The target is an HPt (histidine phosphotransfer) domain-containing protein from Kordia, or possibly one domain of it.

Target sequence: MGYNLEKINAISDGDKDFIEAVVVTFIEEIPEDLVKLEQEVKSGNYEGIYQVSHKIKPNLDLLGMQESYDQNLQILSWSKAETNITDIVVIFESVSKKINDNIIELKKEFNLH

Starting design, an 81-residue minibinder: MTEEEREQEAIRRGRIVRDGVRRKIEKGPISAEKARYIAIALALQIHRTGDADEELVEELRSLFYLLVDEDDEDVLFYANN

Modelled complex:
């Protein structure tokens, strides 16, 4: 529901080490991106918001995080238009929670802790 | 875990991804859609290692001729920066 592995399964050709390597790297990299995105949102820096949100977009696609992906697109649109900072704050809190919840579930699926 | 140990684990994971990509390419042609997701996986490794692994960058560049969609610009941006 919060993520799906169809796309990464399709490119891994059944290589479980490949899949795990990508998932672990996501789990390590994306939270750092979220911290930076939070900082940009708090400062109202639309260009910084756009750049970080743009960076995480393809990774959300790869792991099938559709709800987070759609909300992130809204952040991208508003930040590019340099508007709606109050809405960006609210949506960012939702995106961050959903991605972190998905990371918890990924850790369970891959027996990481 | 020290920062050095974290860095070495990231390098090892990048190597696993690179080798898997090479095996996939060696088996035959891949669709542009698969090339896009492969490029995203490689770019994720490159960002994690901070461009320390030139072989990952070369592997991503080998896919450039298969990337025909404007949405692939995200992957190309990260590979070039």
């Amino acid at each position: 529901m919060g993520y799906n592995l169809e796309k990464i399964n399709a490119i891994s050709d059944g290589d479980k080490d490949f899949i795990e390597a990508v998932v672990v790297t996501f789990i390590e990299e994306i939270p750092e991106d979220l911290v930076k995105l939070e900082q940009e949102v708090k400062s109202g820096n639309y260009e910084g918001i756009y750049q970080v949100s743009h960076k995480i977009k393809p990774n959300l696609d790869l792991l099938g995080m559709q709800e987070s992906y759609d909300q992130n697109l809204q952040i991208l649109s508003w930040s590019k238009a340099e508007t709606n900072i109050t809405d960006i704050v609210v949506i960012f809190e939702s995106v961050s929670k959903k991605i972190n919840d998905n990371i918890i579930e990924l850790k369970k699926e891959f027996n990481l802790h | 875990m020290t920062e050095e140990e974290r860095e070495q684990e990231a390098i090892r994971r990048g190597r696993i991804v690179r080798d898997g990509v090479r095996r996939k390419i060696e088996k035959g042609p891949i669709s542009a859609e698969k090339a896009r997701y492969i490029a995203i996986a490689l770019a994720l490794q490159i960002h994690r290692t901070g461009d320390a692994d030139e072989e990952l960058v070369e592997e991503l560049r080998s896919l450039f001729y298969l990337l025909v969609d404007e949405d692939d610009e995200d992957v190309l941006f990260y590979a070039n920066n």

The site is mostly helical, with the target's nonpolar I11, F18, V22, F26, P58 and L62 lying among charged residues such as D13, E28, E29, K55 and D61. The binder meets it with helices 1, 2 and 4. All structures and binding outcomes here are computed, not measured. Each trial changes two binder residues in the baseline, the best design so far, and changes are carried forward only where stated.

## Trial 1: R23M and A41Q

With R23M and A41Q, predicted affinity is much lower. Methionine gives up the salt bridge from helix 1 to target D15. On helix 2, A41 grazes target I11, V22 and L62, whereas glutamine finds no stable partner, and the binder's I38 and I40 lose contact with target I11 and L62, respectively. A longer polar group may suit this nonpolar patch poorly, though either change could be responsible.

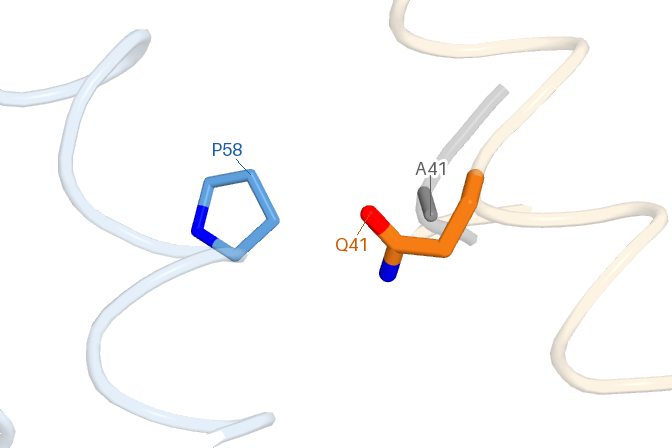
A41Q near target P58, with the old binder overlaid on the new pose (old side chain gray, new orange, target residues blue). Throughout, dashed lines are the polar contacts of just the one model drawn; a bond that most other predictions lack is treated as absent in the text.

## Trial 2: I40L and Y78R

Pairing I40L with Y78R lowers predicted affinity sharply. In the baseline, I40 on helix 2 rests against target P58 and L62, and Y78 on helix 4 against target K55. The variant cannot be placed reliably. Leucine's different branching might spoil the fit, or arginine might repel the lysine.

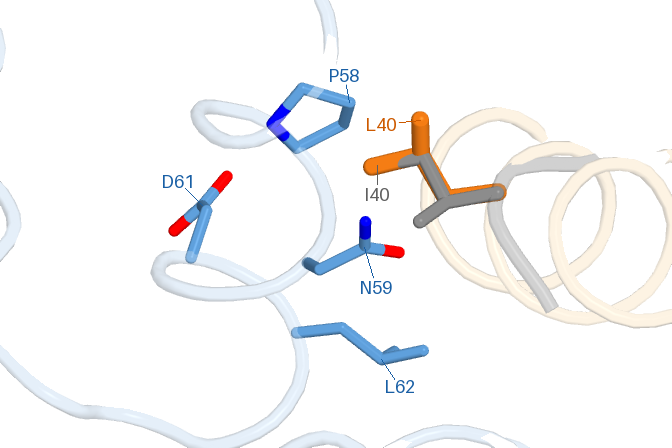
I40L beside target P58, N59, D61 and L62.

## Trial 3: I38A and Y78F

I38A and Y78F give higher predicted affinity, and both enter the baseline. Alanine on helix 2 surrenders most of the packing against target I11, while F78 keeps target K55 and adds P58 and N59. Losing the hydroxyl plausibly lets the ring settle closer, although neither change is isolated. Elsewhere, binder I16 reaches target F18, and binder K24 hydrogen-bonds to the backbone of target A10.

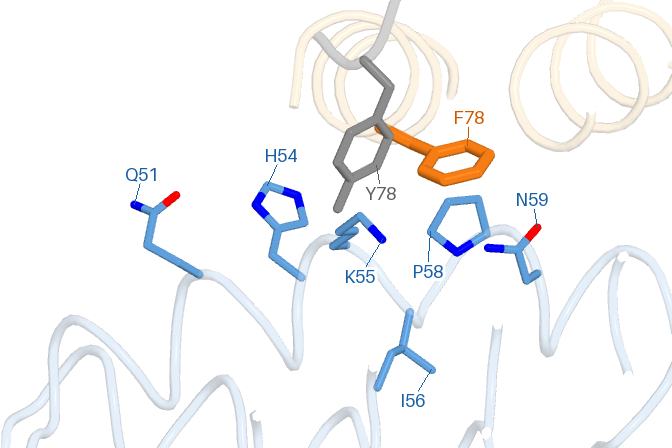
Y78F among target Q51, H54, K55, I56, P58 and N59.

## Trial 4: K34D and R48S

Predicted affinity is about the same after K34D and R48S, both on helix 2. Aspartate still lies against target I11. Serine loses arginine's packing on target T25 and its salt bridge to E28, but hydrogen-bonds to E29, which may compensate.

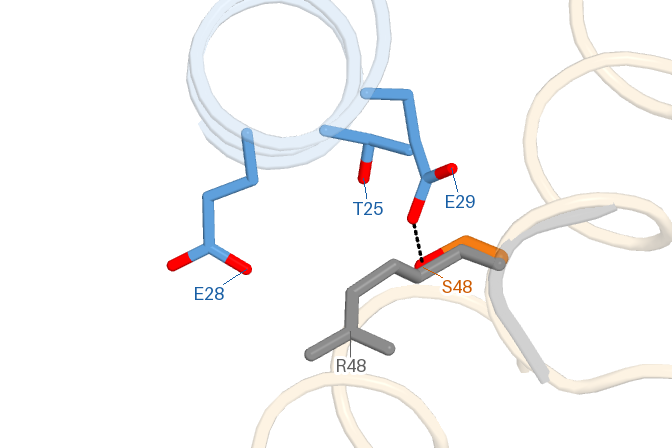
R48S with target T25, E28 and E29.

## Trial 5: K24W and R48K

The changes K24W and R48K lower predicted affinity. On helix 1, tryptophan trades lysine's bonds to target A10 and D13 for packing against I11, S12 and F18. Binder I16 and V21 both lose target F18, suggesting that the bulky ring disturbs existing packing. K48 preserves the salt bridge to target E28 but no longer touches E29.

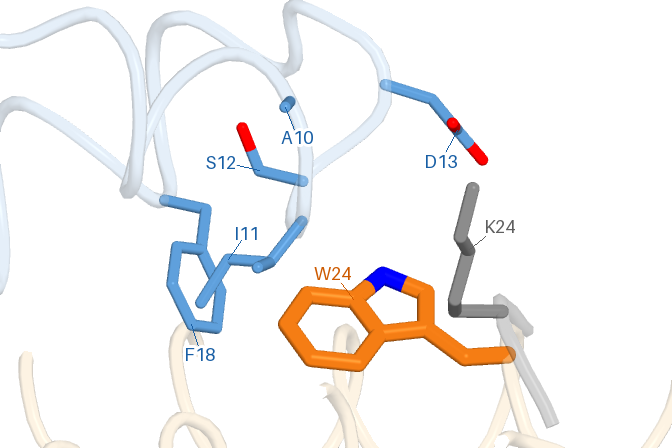
K24W beside target A10, I11, S12, D13 and F18.

## Trial 6: I16R and L44K

For I16R with L44K, predicted affinity is far lower. Baseline I16 on helix 1 covers target D17, F18 and A21, while L44 on helix 2 covers target T25, F26 and E29. No dependable complex emerges, perhaps because long cationic side chains are costly to bury beside these phenylalanines.

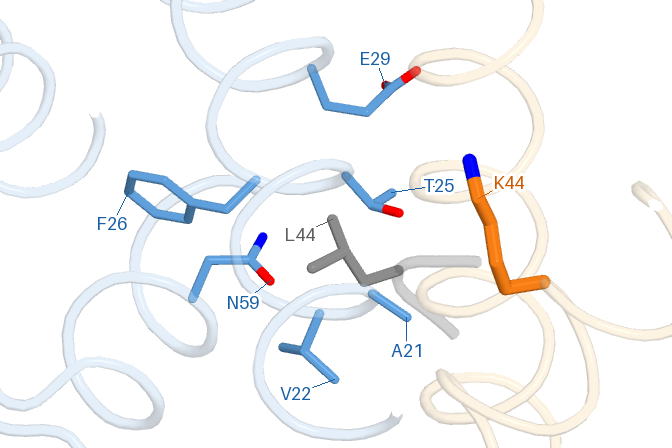
L44K, overlaid on the earlier design's pose, near target T25, F26 and E29.

## Trial 7: K34T and A38F

K34T and A38F leave predicted affinity essentially unchanged. Threonine retains the contact with target I11, and phenylalanine reaches both I11 and F18. The added packing may be offset as binder I16 loses target F18 and binder K24 loses its bond to target A10.

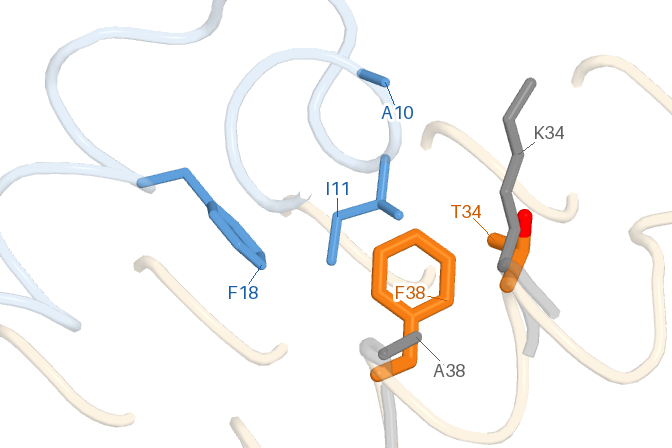
K34T and A38F with target A10, I11 and F18.

## Trial 8: R13P and I40K

Much lower predicted affinity follows R13P and I40K. On helix 1, R13 lies along target A21 and V24 and bonds to T25 and E28. Proline cannot make those bonds and tends to disrupt helices, while K40 would bring charge to the target's nonpolar P58 and L62. Either could explain why the variant's placement is uncertain.

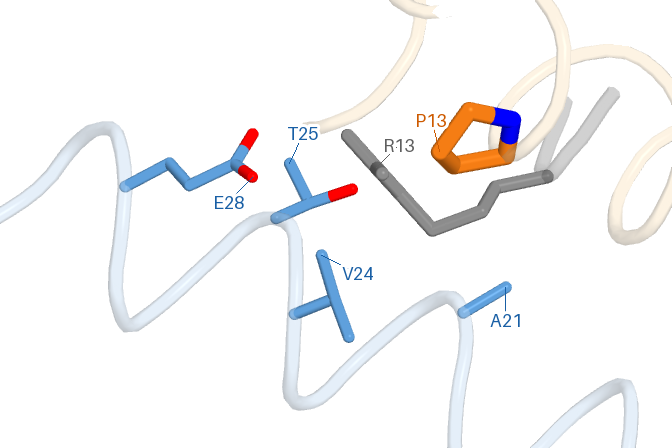
R13P near target A21, V24, T25 and E28.

## Trial 9: V17S and F77W

Combining V17S and F77W makes predicted affinity far lower. Baseline V17 on helix 1 touches target F18, and F77 on helix 4 sits against target Q51, H54 and K55. Serine may remove useful hydrophobic surface, or tryptophan may be too large, but there is no trustworthy pose to distinguish the two.

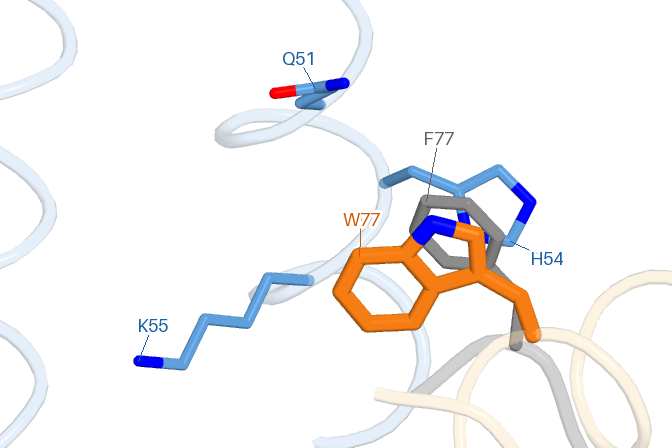
F77W beside target Q51, H54 and K55.

## Trial 10: A41R and L44F

Predicted affinity drops steeply with A41R and L44F. Both enlarge helix 2 side chains, the first facing target I11, V22 and L62, the second target T25, F26 and E29. The prediction settles on no clear arrangement, possibly through crowding or burial of arginine's charge.

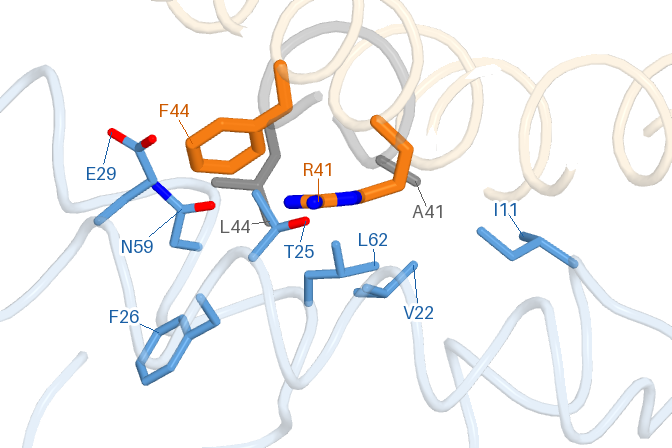
L44F and A41R among target I11, V22, T25, F26, E29 and L62.

## Trial 11: F78E and N81W

After F78E and N81W, predicted affinity holds roughly level. Glutamate keeps target K55 but loses P58 and N59; attraction to the lysine might make up the difference. The binder's terminal N81 only brushes target Q51 and K55, and tryptophan makes no lasting contact.

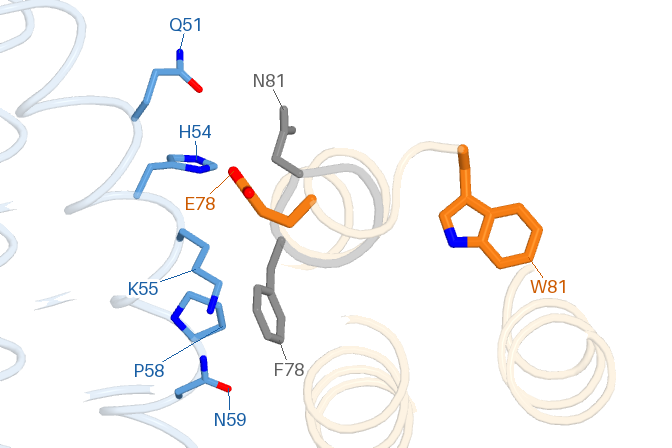
F78E and N81W near target Q51, H54, K55, P58 and N59.

## Trial 12: L44E and A52K

With L44E and A52K, predicted affinity is much higher, and this variant becomes the baseline. E44 stays against target T25 and F26 but leaves E29, while loop position 52 has no persistent target contact before or after. The contacts do not explain the gain, especially with an acid placed near target E29.

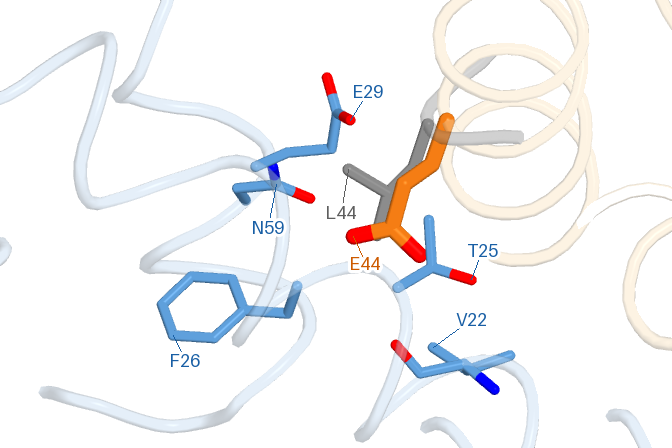
L44E with target V22, T25, F26, E29 and N59.

## Trial 13: R6K and E44L

R6K and the reversion E44L yield lower predicted affinity. Leucine regains target E29, and binder R13 recovers its hydrogen bond to target T25, so added contacts need not help. Because position 6 on helix 1 makes no regular target contact and K52 remains, the result suggests that E44 contributes to the preceding gain.

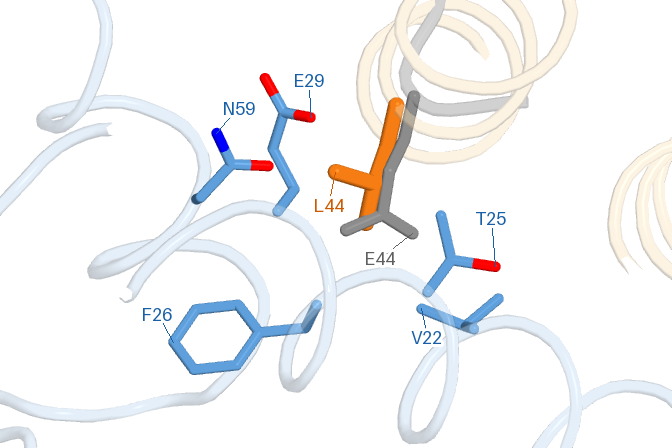
E44L with target V22, T25, F26, E29 and N59.

## Trial 14: A38V and F77Y

Predicted affinity scarcely moves with A38V and F77Y. Tyrosine meets the same target Q51, H54 and K55, so its hydroxyl appears tolerated. Valine packs more fully against target I11, but binder K24 loses its bond to target A10, possibly cancelling any benefit.

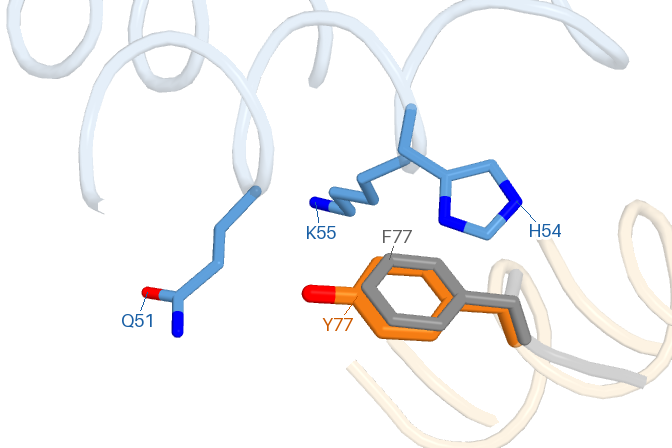
F77Y beside target Q51, H54 and K55.

## Trial 15: A38Q and E44R

Introducing A38Q and E44R leaves predicted affinity much lower. Glutamine hydrogen-bonds to the backbone of target I11, and arginine forms a salt bridge with target E29. However, position 44 loses target F26, and binder Q45 stops packing against target T25. These losses may outweigh the new polar bonds.

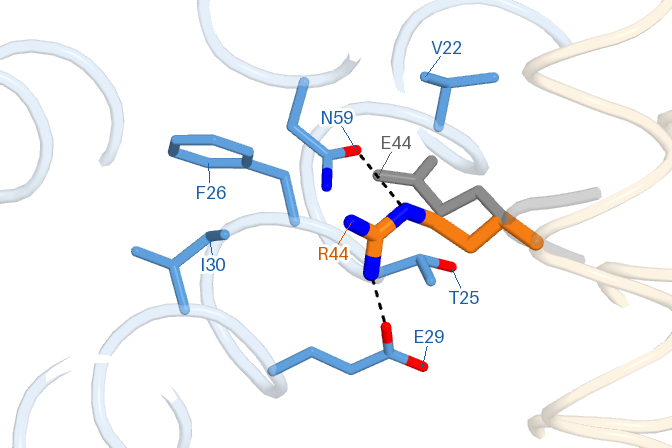
E44R among target V22, T25, F26, E29, I30 and N59.

## Trial 16: Y37H and A41I

Y37H and A41I produce no clear shift in predicted affinity. On helix 2, histidine keeps target K7 and L62 but loses tyrosine's hydrogen bond to D61. Isoleucine fits against target F18, V22 and L62, suggesting that position 41 accepts extra bulk if it is nonpolar.

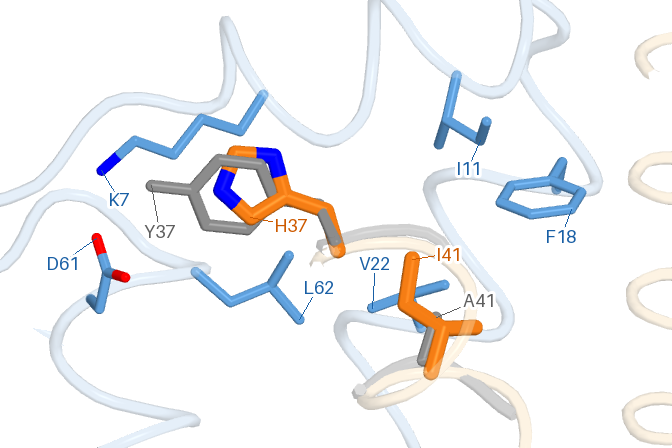
Y37H and A41I with target K7, I11, F18, V22, D61 and L62.

## Trial 17: R13Y and R23H

The pair R13Y and R23H has similar predicted affinity to the baseline. Tyrosine still lies along target A21 and V24, exchanging the E28 salt bridge for a hydrogen bond to E20. Histidine loses the bridge to target D15, which therefore seems dispensable and makes A41Q the likelier culprit in trial 1.

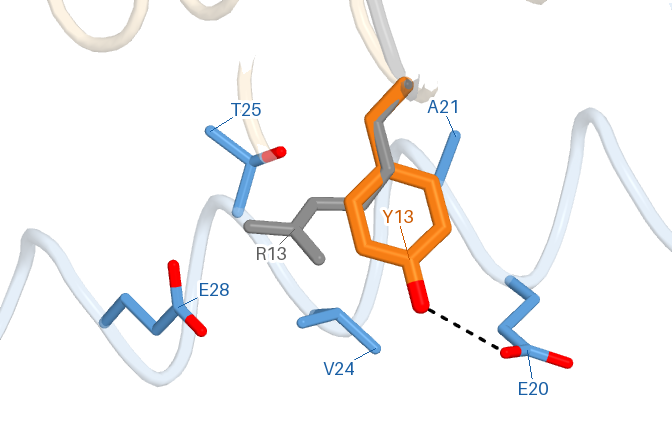
R13Y near target E20, A21, V24, T25 and E28.

## Trial 18: I16S and Q45I

Predicted affinity is little altered by I16S and Q45I. Serine retains target D17 but loses F18 and A21. On helix 2, isoleucine touches target T25 without glutamine's hydrogen bond. New packing by binder A38 on target I11 and binder R48 on target E28 may compensate.

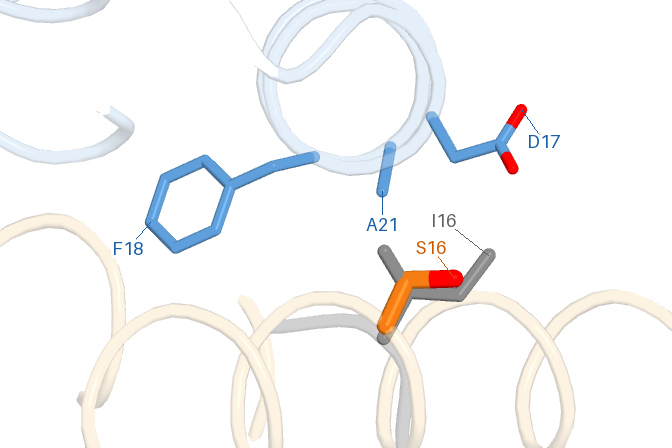
I16S beside target D17, F18 and A21.

## The resulting design

The best design comes from trial 12. It carries I38A, L44E, A52K and Y78F, and its predicted affinity is much higher than that of the start.

Final sequence: MTEEEREQEAIRRGRIVRDGVRRKIEKGPISAEKARYAAIALAEQIHRTGDKDEELVEELRSLFYLLVDEDDEDVLFFANN

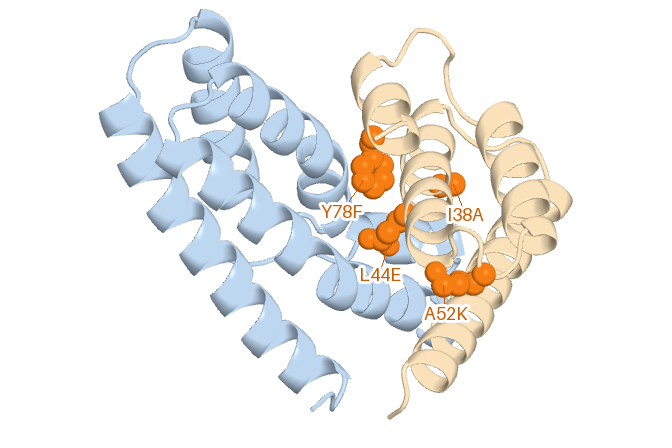
The final complex, with the target pale blue, the binder pale orange and side chains that differ from the start as orange spheres.

The predictions favor compact nonpolar packing: binder V17 and V21 against target F18, I40 against target P58 and L62, and alanine or isoleucine at 41. Glutamate is the preferred residue tried at 44, against target T25 and F26. Phenylalanine or tyrosine suits 77 near target H54, and phenylalanine suits 78 near target K55, although glutamate appears tolerated there. Around these, binder K24, R36 and D74 pair with the target's oppositely charged D13, D61 and K57, though R36 and D74 are never varied. Binder positions 23, 34, 38, 45 and 48 allow some variation.

Because changes come in pairs, the warnings are tentative. The predictions disfavor replacing I40, long polar side chains at 41, positive charge or an aromatic ring at 44, tryptophan at 24 or 77, and proline at 13, arginine at 16 or serine at 17.